# Mutating a helical minibinder against a sponge SWIRM domain protein

An exposed leucine, with an arginine and a methionine for neighbours, marks the binding site on the target, a SWIRM domain-containing protein from *Amphimedon queenslandica*.

Target sequence: MCSTGKTKYSLTPLNITYSPGVEQLDHEEKQICSVHRILPDVYLHCKGVMIAESRKCGGKLRLMDARKLCRIDVNKTRKIYNHLVSKKLVQPPS

Starting binder, 74 residues: NKLAMVRLIKRILRKMKAKYSDMALKYDDLYARGGHSPEAFAIAEAAFAIHETIGDMLEILDMIERDLEEEANQ

The predicted pose of the binder on its target:
Amino acid sequence: MCSTGKTKYSLTPLNITYSPGVEQLDHEEKQICSVHRILPDVYLHCKGVMIAESRKCGGKLRLMDARKLCRIDVNKTRKIYNHLVSKKLVQPPS
Amino acid sequence: NKLAMVRLIKRILRKMKAKYSDMALKYDDLYARGGHSPEAFAIAEAAFAIHETIGDMLEILDMIERDLEEEANQ
């Protein structure tokens, strides 16, 4: 069996066991943070600002506005946003 | 040298990533507001995928750069 040299430069799920805020995440949110390499406290901040902003507009929020609010990478913003949409905490524009 | 090359590649990839971020957001918004055009959806999804791939490349290059910096300090 080969050594682990083939995995030296690879992306692995983030170990969030001891990360600040992890205790406030449910199972799904822990999976999102781990798989997509988002720190729990960053996730919680982004979730909070997205929900708060959507309440100003009848529950609706554009992804482009979510990205500006979170000031993190757009692909990570999208993962959080899509999760909130799936849970009906935020609605896409229509 | 190797470190300079890695840093050059990262600069190029960051510029490309920004272009695809703008493209992804533009066409995602057009899809959402514009009657859910299959064409806008396809463009947005392609742009998100390209952007995510470039982001993964940058993360890997960060790891390589750090190793090269450590080697340079020995």

The binder's first helix lies against that leucine, target Leu63, along with Met64 and Val74. Its second helix runs from target Arg78 past Asn75 to a loop carrying Lys8, Tyr9 and Leu11. All structures and outcomes here are computed, and none is measured. Each trial mutates the running best, beginning with the starting binder.

## Trial 1: Phe48Asp

Binder Phe48, in the second helix, rests against target Leu63 and Arg78. Phe48Asp is predicted to render the binder far less sticky toward the target and is dropped. No reliable bound arrangement emerges, probably because a small charged group cannot replace the ring's nonpolar surface.

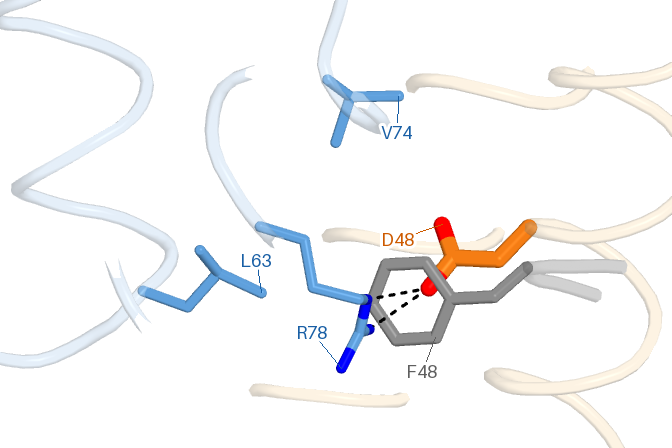
Phe48Asp, with the old side chain gray, the new one orange, and target Leu63, Val74 and Arg78 blue. Each close-up shows one of several predicted models, with close polar atoms joined by dashes; the text follows the consensus of the predictions, so the two can differ.

## Trial 2: Glu52Tyr

One turn along, binder Glu52 touches target Asn75 and forms a salt bridge with Lys79. When introduced, Glu52Tyr severely impairs predicted binding and is discarded. The tyrosine finds no lasting partner, suggesting that a charge pair is lost with nothing in return.

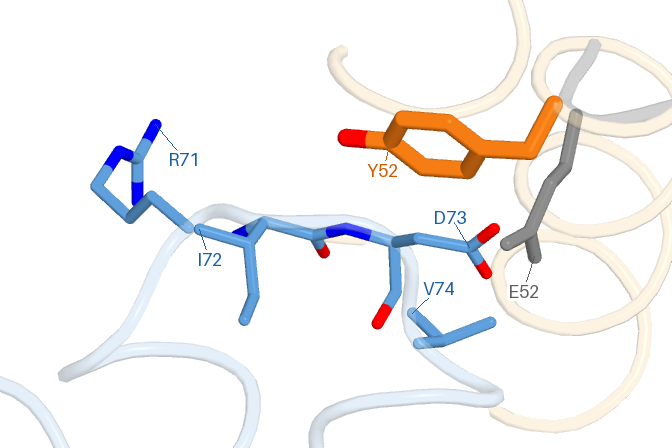
Glu52Tyr near target Arg71, Ile72, Asp73 and Val74, with the old binder overlaid on the new pose.

## Trial 3: Lys17Phe

Here Lys17Phe is examined, replacing a first-helix lysine that pairs with target Asp73. Modelled binding is enhanced, and the variant becomes the running best. The ring lies against Asp73, while binder Glu59 gains a salt bridge to target Lys76. Either change could contribute.

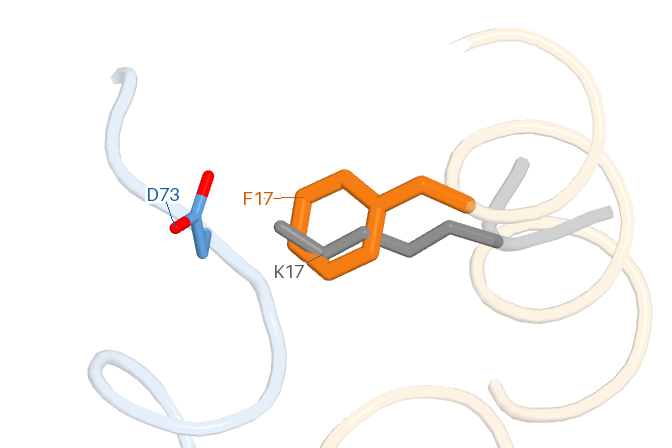
Lys17Phe beside target Asp73.

## Trial 4: Asp29Arg + His51Thr + Asp67Glu

In the binder's first helix, Asp29 pairs with target Arg62 and touches Met64. In its second, His51 meets target Val74 and Asn75, and Asp67 engages target Lys8 and Tyr9. The three mutations are expected to make binding much weaker and are dropped. The complex is too uncertain to assign contacts. Repulsion between binder Arg29 and target Arg62 is plausible but is not tested alone.

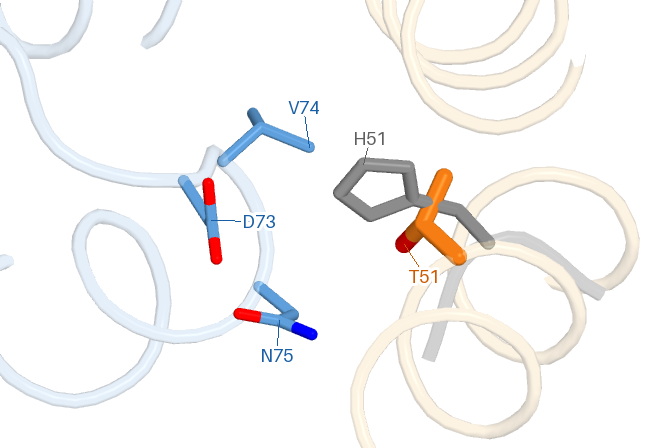
His51Thr near target Asp73, Val74 and Asn75, with the variant overlaid on the earlier pose.

## Trial 5: Glu59Thr

Binder Glu59, in the second helix, touches target Leu11 and bridges to Arg37 and Lys76. Glu59Thr renders the binder less sticky in the prediction and is not kept. Threonine still reaches Leu11, so the lost salt bridges are the likely cost.

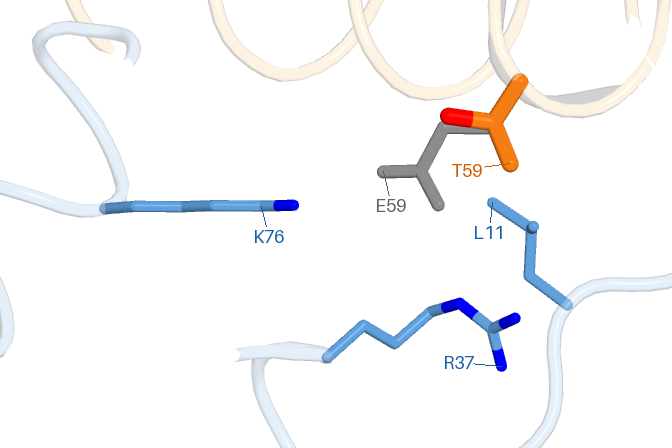
Glu59Thr among target Leu11, Arg37 and Lys76.

## Trial 6: His51Trp

Binder His51 sits against target Val74 and Asn75. Introducing His51Trp greatly impairs computed binding, so histidine stays. The binder has no dependable placement, perhaps because the double ring is too bulky here.

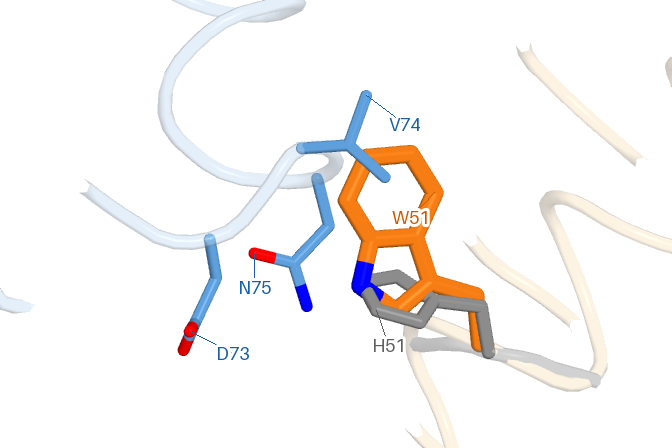
His51Trp near target Asp73, Val74 and Asn75, with the variant superimposed on the earlier pose.

## Trial 7: Ala32Tyr

This trial examines Ala32Tyr, at a first-helix alanine that only grazes target Pro93 and Ser94. Predicted binding is enhanced, and the mutation joins the running best. Tyrosine lies against target Pro92 and Pro93, and probably helps because aromatic rings stack well on prolines. Binder Asp28 also settles against target Leu63, and binder Arg33 no longer sits close to the like-charged target Arg62.

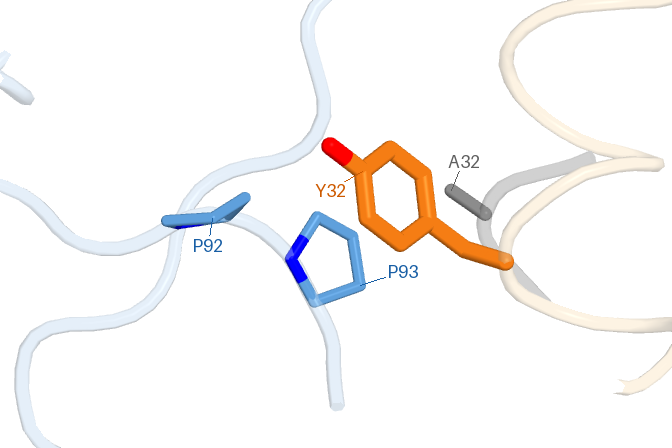
Ala32Tyr beside target Pro92 and Pro93.

## Trial 8: Ile43Lys + His51Asn + Glu59Thr

In the binder's second helix, Ile43 has no stable target contact, His51 touches target Val74 and Asn75, and Glu59 meets target Leu11, Arg37 and Lys76. The combination is expected to leave binding about as strong and is not adopted. Lys43 stays unengaged, Asn51 makes a backbone hydrogen bond with target Asn75, and Thr59 keeps only Leu11. Binder Ser21 gains target Val74, while binder Glu52 and Asp56 lose salt bridges, so gains may offset losses.

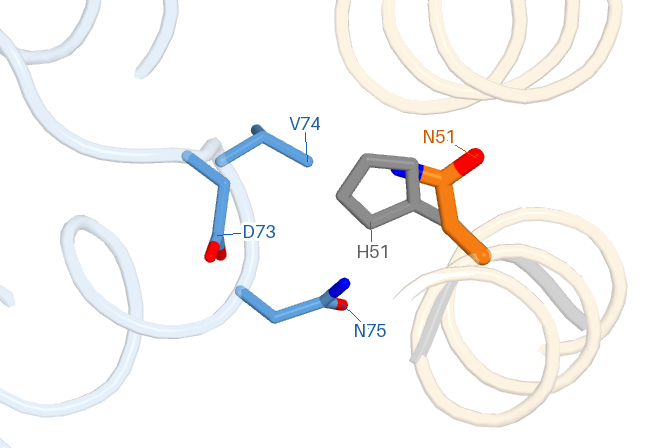
His51Asn beside target Asp73, Val74 and Asn75.

## Trial 9: His51Asn

His51Asn alone replaces the ring lying against target Val74 and Asn75. The modelled binder is about as sticky as before, and the running best stands. The backbone hydrogen bond with Asn75 recurs, as does binder Ser21's contact with Val74, apparently compensating for the ring.

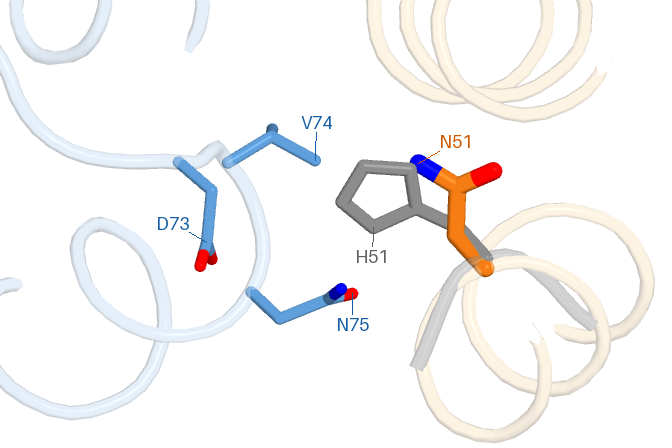
His51Asn alone, with target Asp73, Val74 and Asn75.

## Trial 10: Leu25Met + Tyr32Phe + Glu52Gln

Binder Leu25, in the first helix, nestles among target Leu63, Met64, Arg67 and Val74. Binder Tyr32 covers the two prolines, and Glu52 meets target Asn75 and Lys79. Introduced together, the mutations sharply impair predicted binding and are discarded. Phe32 keeps both prolines, but Met25 loses Arg67 and Gln52 loses the Lys79 salt bridge. These losses may outweigh a new hydrogen bond from binder His51 to Asn75.

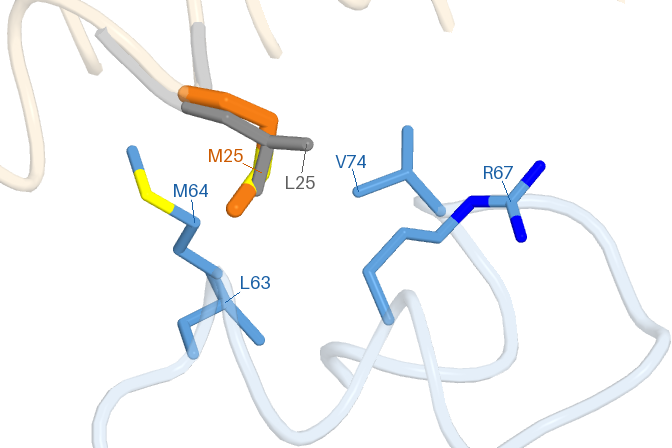
Leu25Met among target Leu63, Met64, Arg67 and Val74.

## Trial 11: Phe48Gln

Here Phe48Gln is examined, removing a ring that now touches target Leu63, Val74 and Arg78. Computed binding is greatly diminished, so phenylalanine stays. No trustworthy complex results. With neutral glutamine faring poorly as aspartate does, the likely cause is lost hydrophobic packing more than charge.

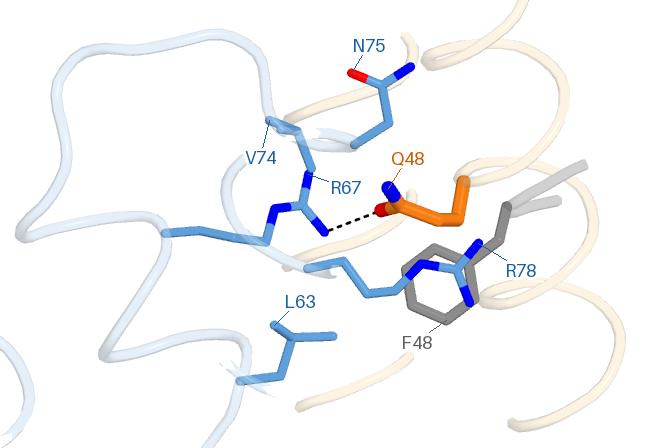
Phe48Gln among target Leu63, Arg67, Val74, Asn75 and Arg78.

## Trial 12: Asp56Pro + Glu59Val + Asp67Asn

Binder Asp56 and Glu59 both touch target Leu11 and pair with Arg37, the glutamate also reaching Lys76. Binder Asp67 holds target Lys8 and Tyr9. There is reason to expect weaker binding from these mutations, and they are dropped. Pro56 only brushes Tyr9, Val59 keeps just Leu11, and Asn67 disengages. Removing three acids probably costs attraction, and proline may distort the second helix.

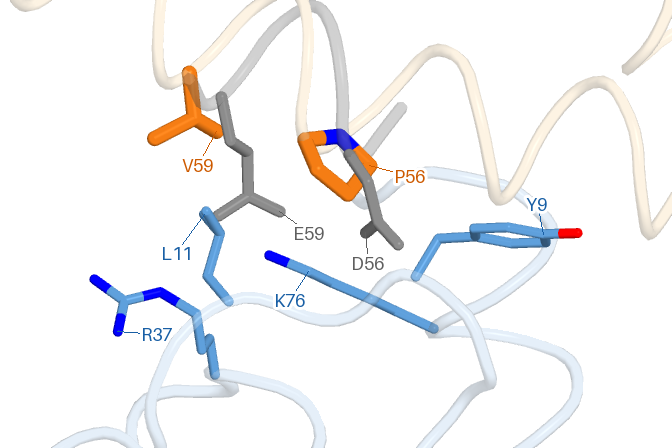
Asp56Pro + Glu59Val near target Tyr9, Leu11, Arg37 and Lys76.

## Trial 13: Asp28Ala

Binder Asp28, in the first helix, leans on target Leu63. Asp28Ala is predicted to render the binder much less sticky and is rejected. Alanine makes no lasting contact, presumably being too short, though that alone hardly explains so large a drop.

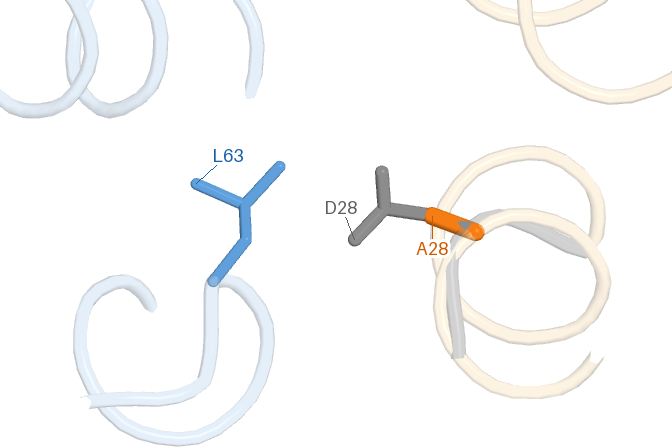
Asp28Ala beside target Leu63.

## Trial 14: Asp29Glu + His51Gln + Ile60Met

Binder Asp29 meets target Arg62 and Met64, His51 meets target Val74 and Asn75, and second-helix Ile60 touches target Leu11. When introduced, the trio badly impairs modelled binding and is set aside. Glu29 and Met60 keep their partners, while Gln51 loses Val74 but adds a backbone hydrogen bond with Asn75. Binder Phe17 and Asp28 lose their contacts, hinting at a shifted first helix, but no single mutation can be blamed.

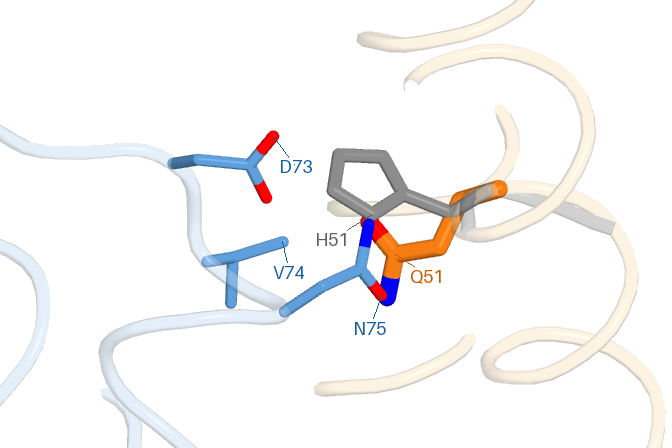
His51Gln beside target Asp73, Val74 and Asn75.

## Trial 15: Phe17Lys + Glu39Lys + His51Asn

This trial examines mutations at binder Phe17, which touches target Asp73, at second-helix Glu39, which has no regular partner, and at His51, which touches target Val74 and Asn75. Predicted binding is enhanced, and all three enter the running best. Lys17 restores the Asp73 salt bridge, Asn51 hydrogen-bonds to Asn75, and Lys39 stays free. Binder Ser21 and Ile60 gain target Val74 and Tyr9 respectively, and binder Phe48 adds a backbone hydrogen bond with Asn75. The benefit may depend on the combination, since His51Asn alone is neutral and trial 3 favors Phe17.

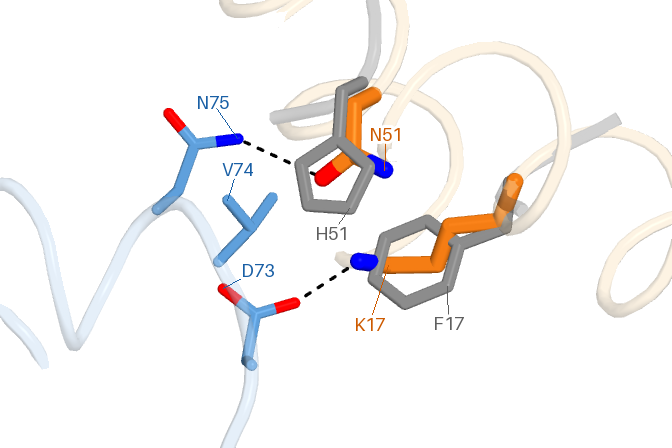
Phe17Lys + His51Asn near target Asp73, Val74 and Asn75.

## Trial 16: Asp67Glu

Binder Asp67 pairs with target Lys8 and both touches and hydrogen-bonds to Tyr9. Asp67Glu is expected to make binding neither clearly stronger nor weaker and is not adopted. Glutamate keeps the Tyr9 contacts without the salt bridge, and binder Ile60 loses target Ser10, suggesting that both lost contacts are dispensable.

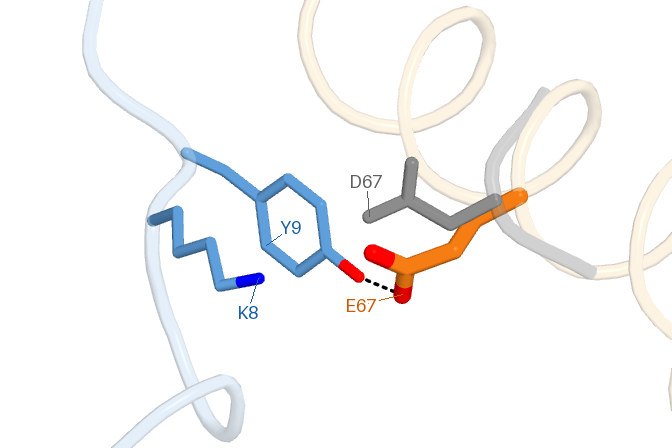
Asp67Glu beside target Lys8 and Tyr9.

## Trial 17: Glu45Asp

Binder Glu45, in the second helix, forms a salt bridge with target Arg78. Glu45Asp leaves predicted stickiness about the same, and glutamate stays. The shorter acid still reaches Arg78, which likely explains the tolerance.

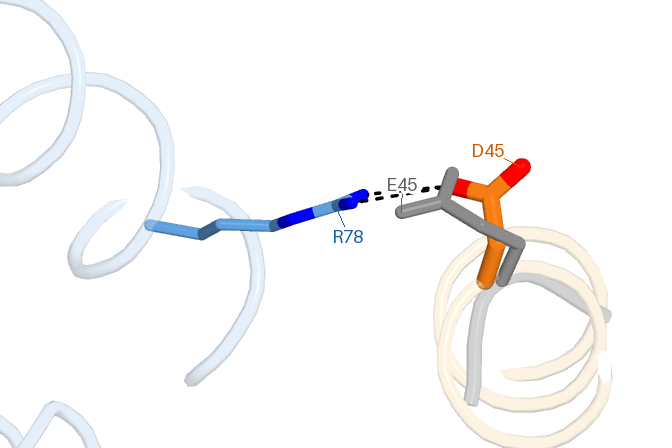
Glu45Asp beside target Arg78.

## Trial 18: Lys17Arg + Asp28Ser + Ile64Met

Binder Lys17 pairs with target Asp73, Asp28 touches target Leu63, and second-helix Ile64 rests on target Tyr9. Introducing these mutations impairs computed binding, and they are dropped. Arg17 and Ser28 scarcely reach their partners, a plausible source of the decline. Met64 keeps Tyr9, but binder Ile60 loses target Tyr9 and Ser10.

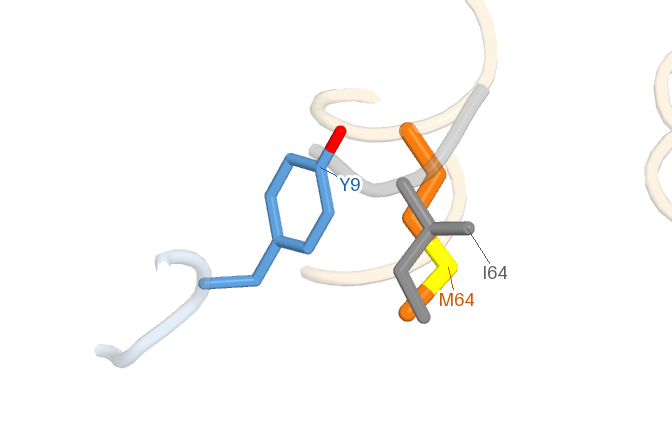
Ile64Met beside target Tyr9.

## The final design: Ala32Tyr + Glu39Lys + His51Asn

The overall best comes from trial 15, with binder position 17 back to lysine. It is predicted to be far better than the start, and its interface is modelled with confidence.

Final binder: NKLAMVRLIKRILRKMKAKYSDMALKYDDLYYRGGHSPKAFAIAEAAFAINETIGDMLEILDMIERDLEEEANQ

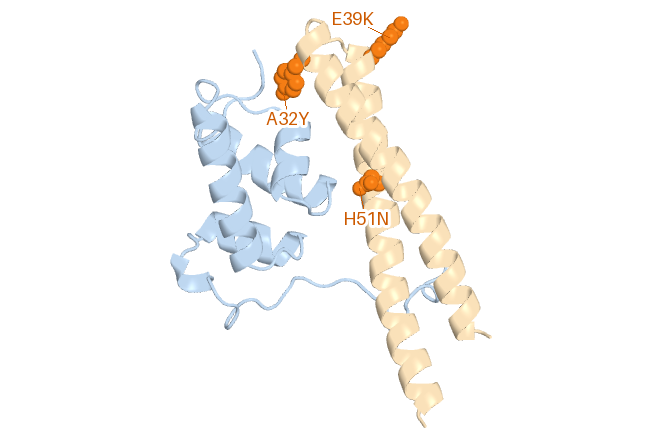
The final complex, with the target pale blue, the binder pale orange, and Ala32Tyr + Glu39Lys + His51Asn as orange spheres.

## What this target wants

The predictions favor a hydrophobic centre, with binder Leu25 and Phe48 against target Leu63 and its neighbours, and Asp28 retained alongside. An aromatic ring at binder position 32 extends the interface over target Pro92 and Pro93. Nonpolar binder Ile60, Met63 and Ile64 cover target Tyr9, although none is tested alone.

Around this centre, they favor acids facing the target's basic residues: binder position 45 toward Arg78, 52 toward Lys79, 59 toward Arg37 and, less certainly, 29 toward Arg62. Either acid serves at binder positions 45 and 67. Position 51 suits histidine or asparagine beside target Asn75, and position 17 takes lysine or phenylalanine, apparently depending on context.

The predictions disfavor polar replacements for binder Phe48, tryptophan at 51, tyrosine at 52, alanine at 28, and stripping the target-facing acids from the second helix.